The surface this nanobody covers is centred on a helix that mixes small nonpolar side chains with acidic ones, bordered by strands and proline-rich loops. It belongs to a STAS/SEC14 domain-containing protein from Polyangiaceae. All structures and outcomes described here are computed predictions, and none comes from an experiment.

Target sequence: MTMGRREPRGLDPGDAPPSTARPARTLQLGAHHVELEDPDTCTVRFGGDLDERDVALILDAFEAFAITRERAYLLIDLATIGRITPGARRLSGMRQLPPQYAGLTLFGGTFEQQLVAKLATMAGWLLRGRALGKPKPVCVDRERDARAWVAAQRAKR

Starting nanobody: QVQLQESGGGLVQPGGSLRLSCAASGFTFSDYAMSWVRQAPGEGREWVSAIRHYDGKTYYADSVKGRFTIARDNVKNTLYLLMDSLKSDDTAVYYCARMEIDFERQTLSKIWGQGTQVTVSS

Residues are numbered sequentially along each chain, without an antibody numbering scheme. Every mutation is in the binder, and each variant is built on and compared with the baseline, the best design up to that point.

## M99Y

What happens when tyrosine replaces M99, a CDR3 residue lying against D60 and E63 of the target helix?

The variant ranks better and becomes the baseline. Y99 hydrogen-bonds to target E63 and rests on E63, A64 and I67. The binder shifts, bringing its F103 and Q106 into new contacts along the target strand from T26 to Q28, while its I101 leaves target F65. A flat ring may sit better on this helix than flexible methionine does.

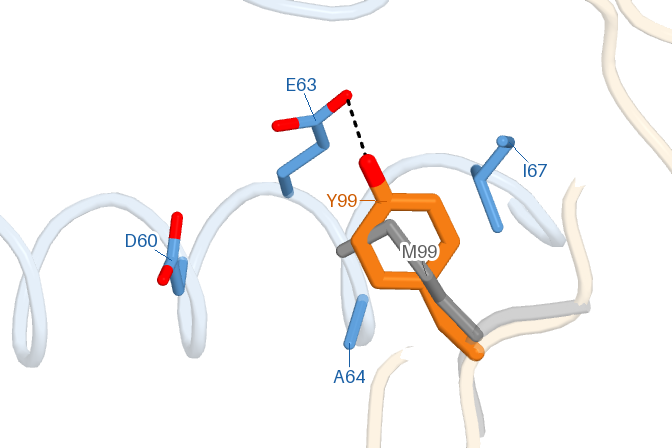
M99Y with the old side chain in gray, the new one in orange and target D60, E63, A64 and I67 in blue, the old binder laid onto the new pose. Each close-up shows one of several predicted models, with close polar atoms joined by dashes; some don't hold up in repeat predictions, and the text doesn't count them.

## H53K, T58S and Q106S

In CDR2, H53 only grazes target E7 and T58 has no lasting contact, while Q106 in CDR3 lies on target L27 and hydrogen-bonds to the backbone of T26 and Q28. How do H53K, T58S and Q106S fare together?

They are predicted to be severely damaging, and the binder can no longer be placed reliably. Serine is probably too short to reach the strand as glutamine does, although the CDR2 mutations may share the blame.

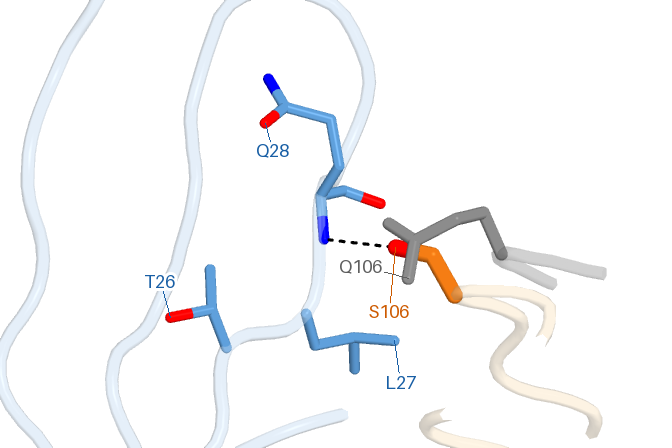
Q106S beside target T26, L27 and Q28.

## F103A and Q106M

F103 in CDR3 covers target R25, T26 and L36, close to where the binder's Q106 bonds to the strand backbone. What follows from F103A with Q106M?

The modelled interface deteriorates. A103 makes no steady contact, and M106 leans on target R25 and T26 without the former hydrogen bonds. The binder's I101 reaches target L36 in the shifted pose. Losing either the aromatic ring or the hydrogen-bonding amide could explain the decline.

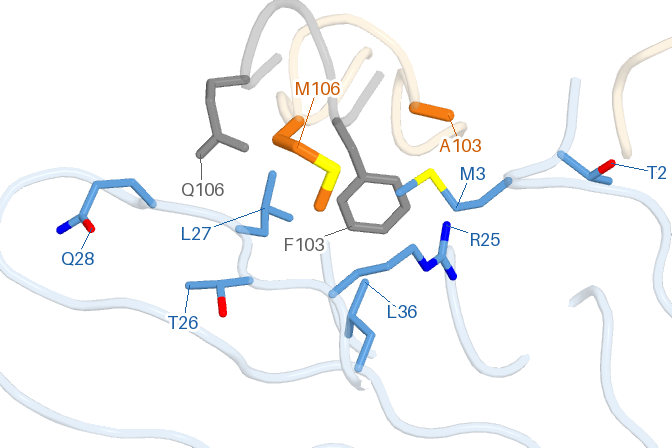
F103A and Q106M with target R25 to Q28 and L36.

## Y59H

Y59 in CDR2 rests against Q100 in a target loop. Does Y59H make a difference?

The mutation is predicted to be tolerated, with no clear gain, so the baseline stays. H59 touches target P99 as well as Q100, which suggests that a smaller ring can cover this loop about as well.

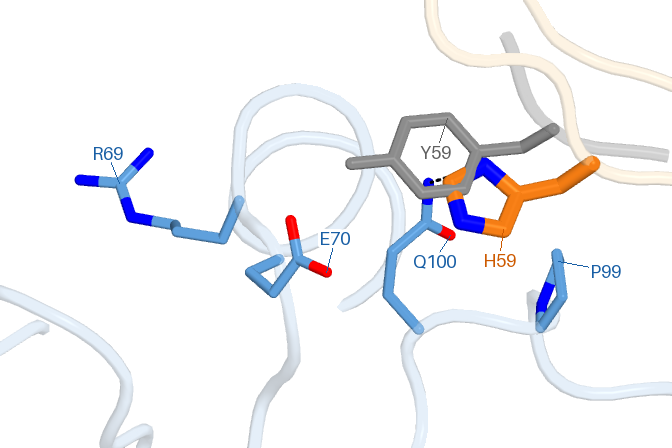
Y59H near target R69, E70, P99 and Q100.

## Y59I and E100S

What if Y59, which lies on target Q100, undergoes Y59I while E100S replaces a CDR3 glutamate that has no steady partner?

This pair is predicted to improve binding, and both mutations enter the baseline. I59 sits against target P99 and Q100. As the pose adjusts, binder Y54 gains target P17 and binder E46 loses target Q96. A branched hydrocarbon plausibly suits the proline ring, but its contribution cannot be separated from that of E100S.

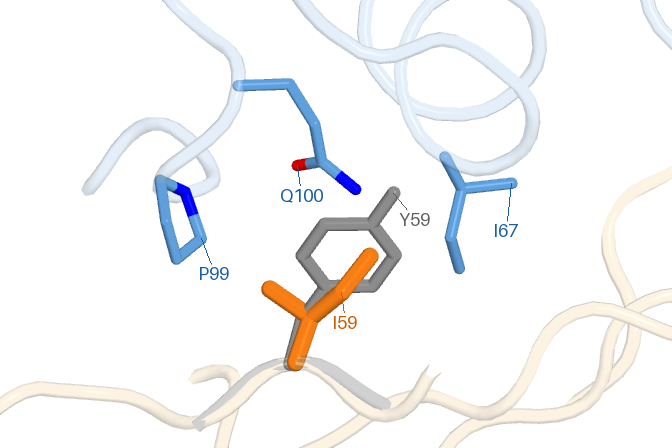
Y59I with target I67, P99 and Q100, the old binder laid onto the new pose.

## Y54S

Y54 in CDR2 lies over target A16 and P17 and hydrogen-bonds to the backbone of target T68. What does Y54S do?

The ranking is essentially unchanged, and the baseline keeps its tyrosine. The binder shifts and S54 holds no lasting contact. The tyrosine's interactions therefore seem dispensable, however convincing they look in the model.

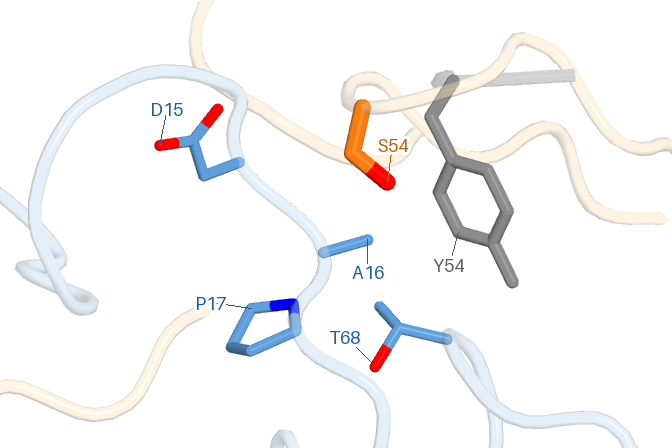
Y54S beside target D15, A16, P17 and T68.

## Y32R and Y54R

Y32 in CDR1 just brushes target L11, whereas Y54 meets target A16, P17 and T68. How does the design respond to Y32R and Y54R?

It ranks worse. Neither arginine finds a steady partner. The binder moves so that its framework residues E46 and W47 gain contacts, but its F103 leaves target T26 and its Q106 loses the hydrogen bonds to the strand. Since Y54S is tolerated, the loss of that tyrosine is a less likely cause than the change at position 32 or the added positive charge.

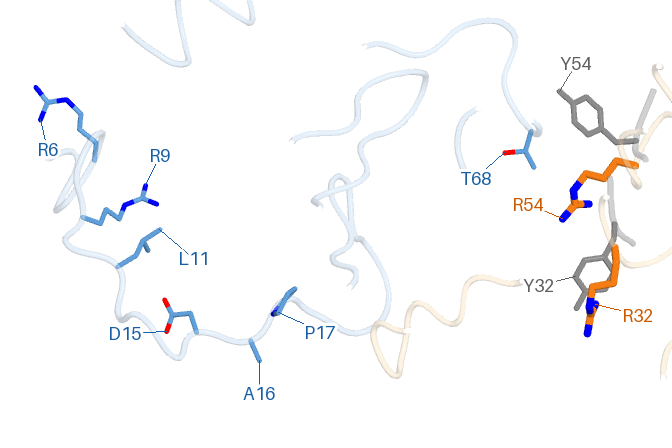
Y32R and Y54R among target R6, R9, L11, A16, P17 and T68.

## Y32W

And if Y32, with its faint touch on target L11, is changed alone by Y32W?

The mutation is predicted to impair binding. The pose shifts, and W32 makes no steady contact. Tyrosine may suit the shape of CDR1 better than tryptophan or arginine, but the contacts themselves offer little explanation.

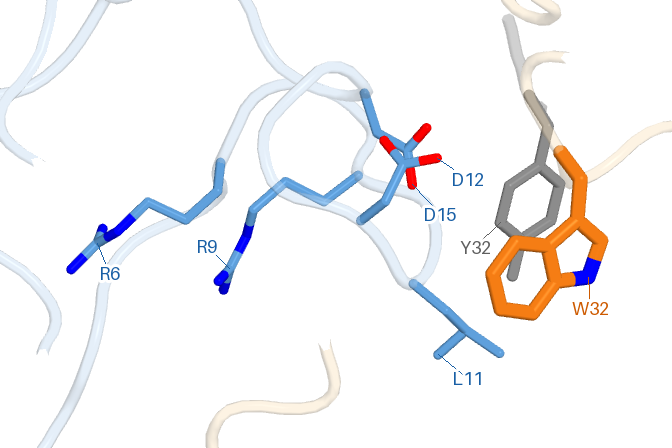
Y32W near target R6, R9, L11, D12 and D15.

## S100D

S100 in CDR3 scarcely reaches target L11. What comes of making the position acidic again with S100D?

The variant ranks about level with the baseline, which retains serine. D100 has no steady contact. With a shift in pose, binder R52 gains a hydrogen bond to the backbone of target T68, and binder Y54 leaves target P17. An acid appears acceptable here, so charge removal is a doubtful explanation for the earlier gain from Y59I with E100S.

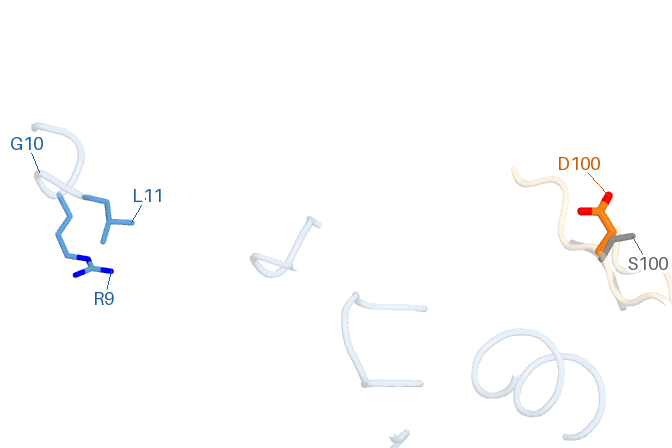
S100D beside target R9, G10 and L11.

## H53L

In the current baseline, H53 of CDR2 lies against target G14 and D15 and hydrogen-bonds to the D15 backbone. What is the effect of H53L?

It is predicted to be damaging. L53 does not engage the loop, and the shifted binder loses both the salt bridge from its R45 to target E63 and the contact of its Y54 with target P17. Exposed backbone probably favors a well-placed polar partner, which a leucine side chain cannot supply.

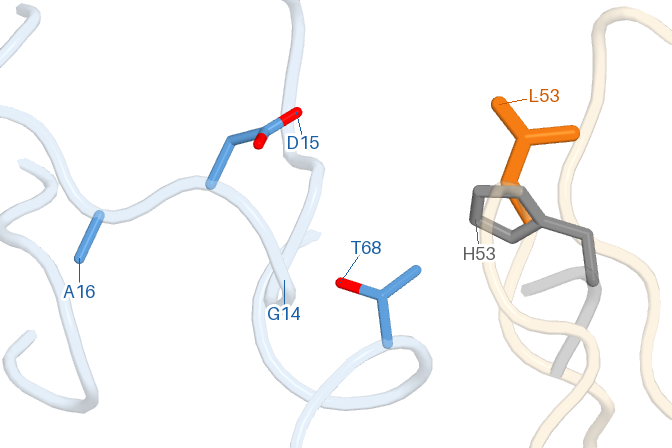
H53L with target G14, D15, A16 and T68.

## I101Y, D102W and F103E

Within CDR3, I101 rests on target L27 and A64, D102 skims target G10 and L11, and F103 covers target R25, T26 and L36. Where do I101Y, D102W and F103E lead?

The variant ranks far worse, and no dependable pose emerges. Tyrosine may crowd the space between strand and helix, while glutamate brings a charge toward nonpolar target L36. The bulky tryptophan could also disturb the loop, and the effects cannot be told apart.

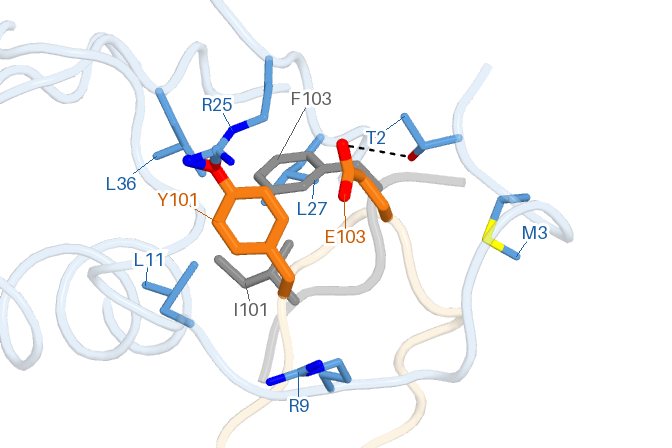
I101Y and F103E with target R9, L11, R25, L27 and L36.

## D31S and Y99R

D31 in CDR1 lightly touches target P13 and G14, and Y99 in CDR3 lies on target E63 and A64, with a hydrogen bond to E63. What do D31S and Y99R bring?

Together they are predicted to impair binding greatly, leaving the binder's position uncertain. Arginine might look like a natural partner for the acidic helix, but its long, charged side chain may be a poor substitute for a ring against target A64. A contribution from D31S cannot be excluded.

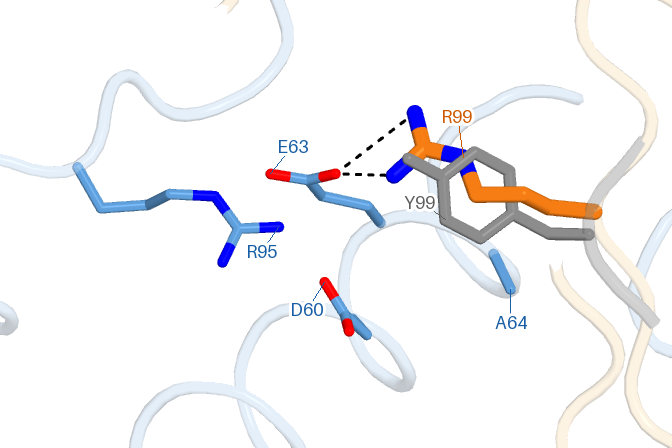
Y99R near target D60, E63, A64 and R95.

## K57R, Y99H and L108V

K57 in CDR2 hardly reaches target E70. In CDR3, Y99 engages target E63 and A64, and L108 sits on target D60 and A61. How do K57R, Y99H and L108V compare with the baseline?

The modelled interface improves, and all three are carried forward. R57 forms a salt bridge with target E70, H99 keeps a ring on target A64 without the bond to E63, and V108 preserves the leucine's contacts. In the shifted pose, framework W47 gains contact with target E63, Q96 and P98, while binder R45 loses its salt bridge to E63. The new charge pair and the broader tryptophan contact are plausible reasons, though no mutation can be credited alone.

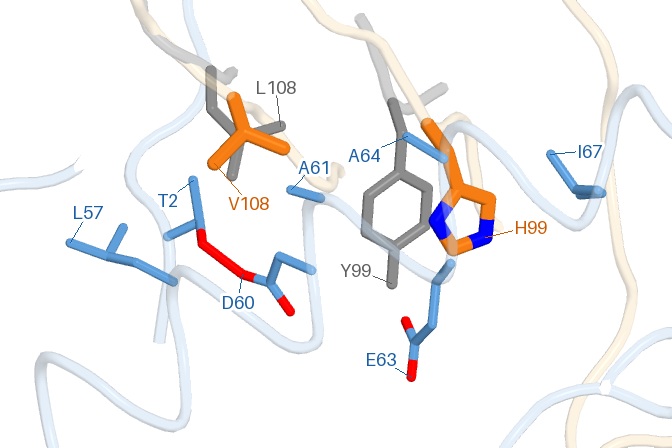
Y99H and L108V along target L57, D60, A61, E63, A64 and I67.

## I101E, F103Q and S109L

I101 now touches target L27, A61 and A64, F103 spans target L11, R25, T26 and L36, and S109 has no steady contact. What happens to CDR3 with I101E, F103Q and S109L?

The modelled interface deteriorates sharply, to the point that no placement is trustworthy. The likeliest cause is the arrival of charged and polar groups on a largely hydrophobic patch, where they would shed water with little compensation. The part played by S109L is unknown.

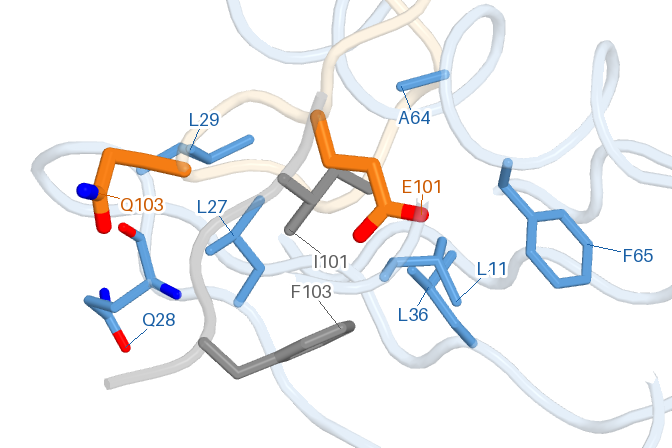
I101E and F103Q laid onto the earlier design's pose, with target L27, L29, L36, A64 and F65.

## A50F

A50 in CDR2 sets its methyl group against I67 of the target helix. How does A50F fare?

This variant ranks worse. F50 still touches target I67 and also reaches Q100, but the binder's W47 loses its own contact with I67. The added ring seems to compete with the tryptophan for room, so a new contact need not mean a better fit.

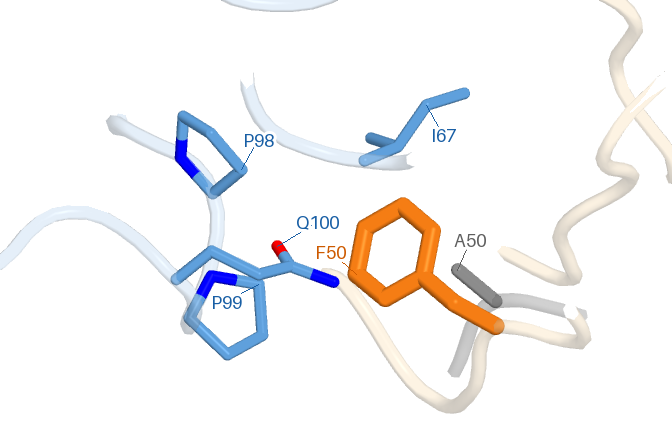
A50F with target I67, P98, P99 and Q100.

## S35D, A50Q and I111L

Target I67 is touched by binder A50 and, faintly, by S35 of CDR1, while I111 in CDR3 has no lasting contact. What results from S35D, A50Q and I111L?

The combination is predicted to be highly damaging, and the binder has no well-defined pose. Placing an acid and a larger polar side chain beside hydrophobic I67 is probably unfavorable. That agrees with A50F in suggesting limited space, although none of these mutations is tested alone.

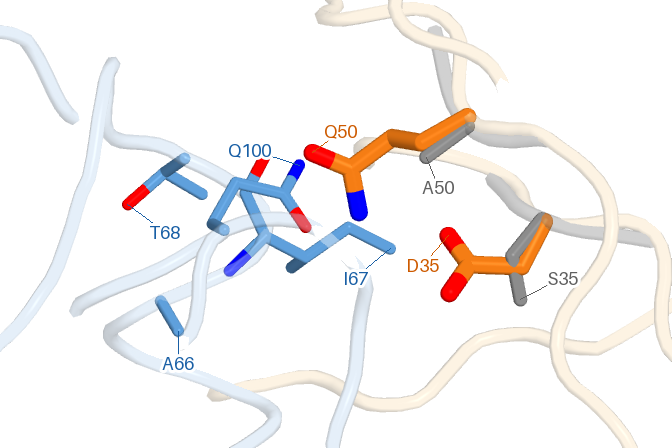
S35D and A50Q laid onto the earlier design's pose, with target A66, I67, T68 and Q100.

## I59E

I59 in CDR2 lies against target P99 and Q100. What does I59E change?

Binding is predicted to be impaired. E59 only grazes target Q100, binder W47 loses its packing against target E63 and Q96, and binder E104 loses a salt bridge with target R9. Tyrosine, histidine and isoleucine all rest on this loop, so the flexible, negatively charged glutamate probably offers it a poorer surface.

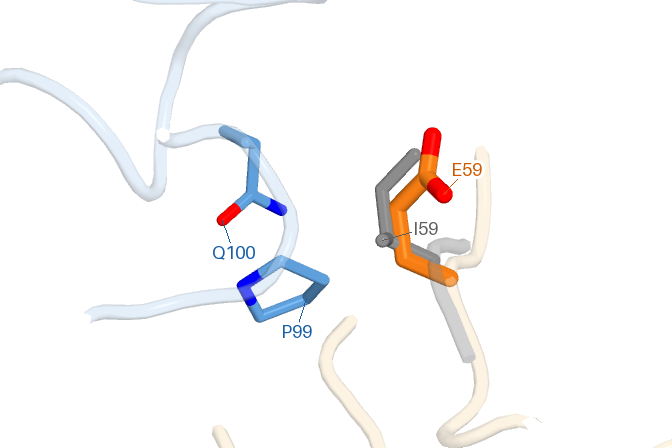
I59E beside target P99 and Q100.

## The resulting design

The best design overall is the baseline formed by K57R, Y99H and L108V, and it ranks far better than the start. Relative to the starting nanobody it carries K57R, Y59I, M99H, E100S and L108V.

Final sequence: QVQLQESGGGLVQPGGSLRLSCAASGFTFSDYAMSWVRQAPGEGREWVSAIRHYDGRTIYADSVKGRFTIARDNVKNTLYLLMDSLKSDDTAVYYCARHSIDFERQTVSKIWGQGTQVTVSS

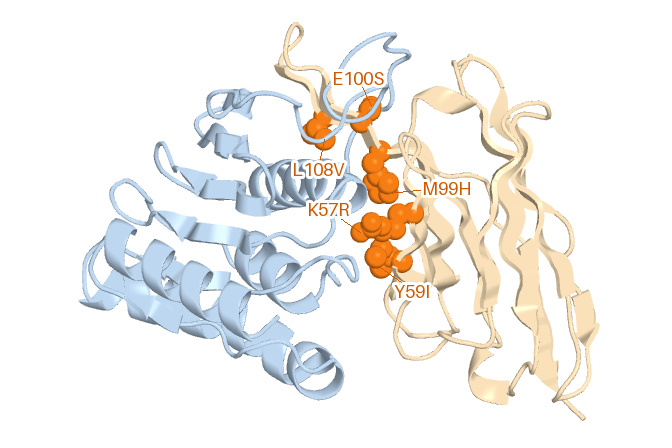
The whole final complex, with the target in pale blue, the binder in pale orange and the side chains that differ from the start as orange spheres.

## What does this target want from a binder?

The predictions favor a CDR3 that lays hydrophobic side chains across the strands and helix, with I101 on target L27, A61 and A64, and F103 on target L11, R25, T26 and L36. Beside them, the amide of binder Q106 bonds to the strand backbone. The evidence for these positions comes from combined mutations. Along the helix, the favored binder has a ring at 99, an aliphatic residue at 108, and a small residue at 50 that leaves W47 room to span target I67 and the loop from Q96 to P99.

Around that core, the models favor an uncharged residue such as isoleucine at binder position 59, histidine at 53 for the backbone of target G14 and D15, and tyrosine at 32. Charged side chains sit where they have partners: binder R57 with target E70, binder E104 with target R9, and binder K110 with target D60 and E63. Binder position 54 accepts serine, and 100 accepts aspartate.

The predictions argue against bulk at binder position 50, leucine at 53, glutamate at 59 and tryptophan at 32. Less directly, they disfavor arginine at 99, loss of the amide at 106, and charged or polar replacements for the hydrophobic residues at 101 and 103.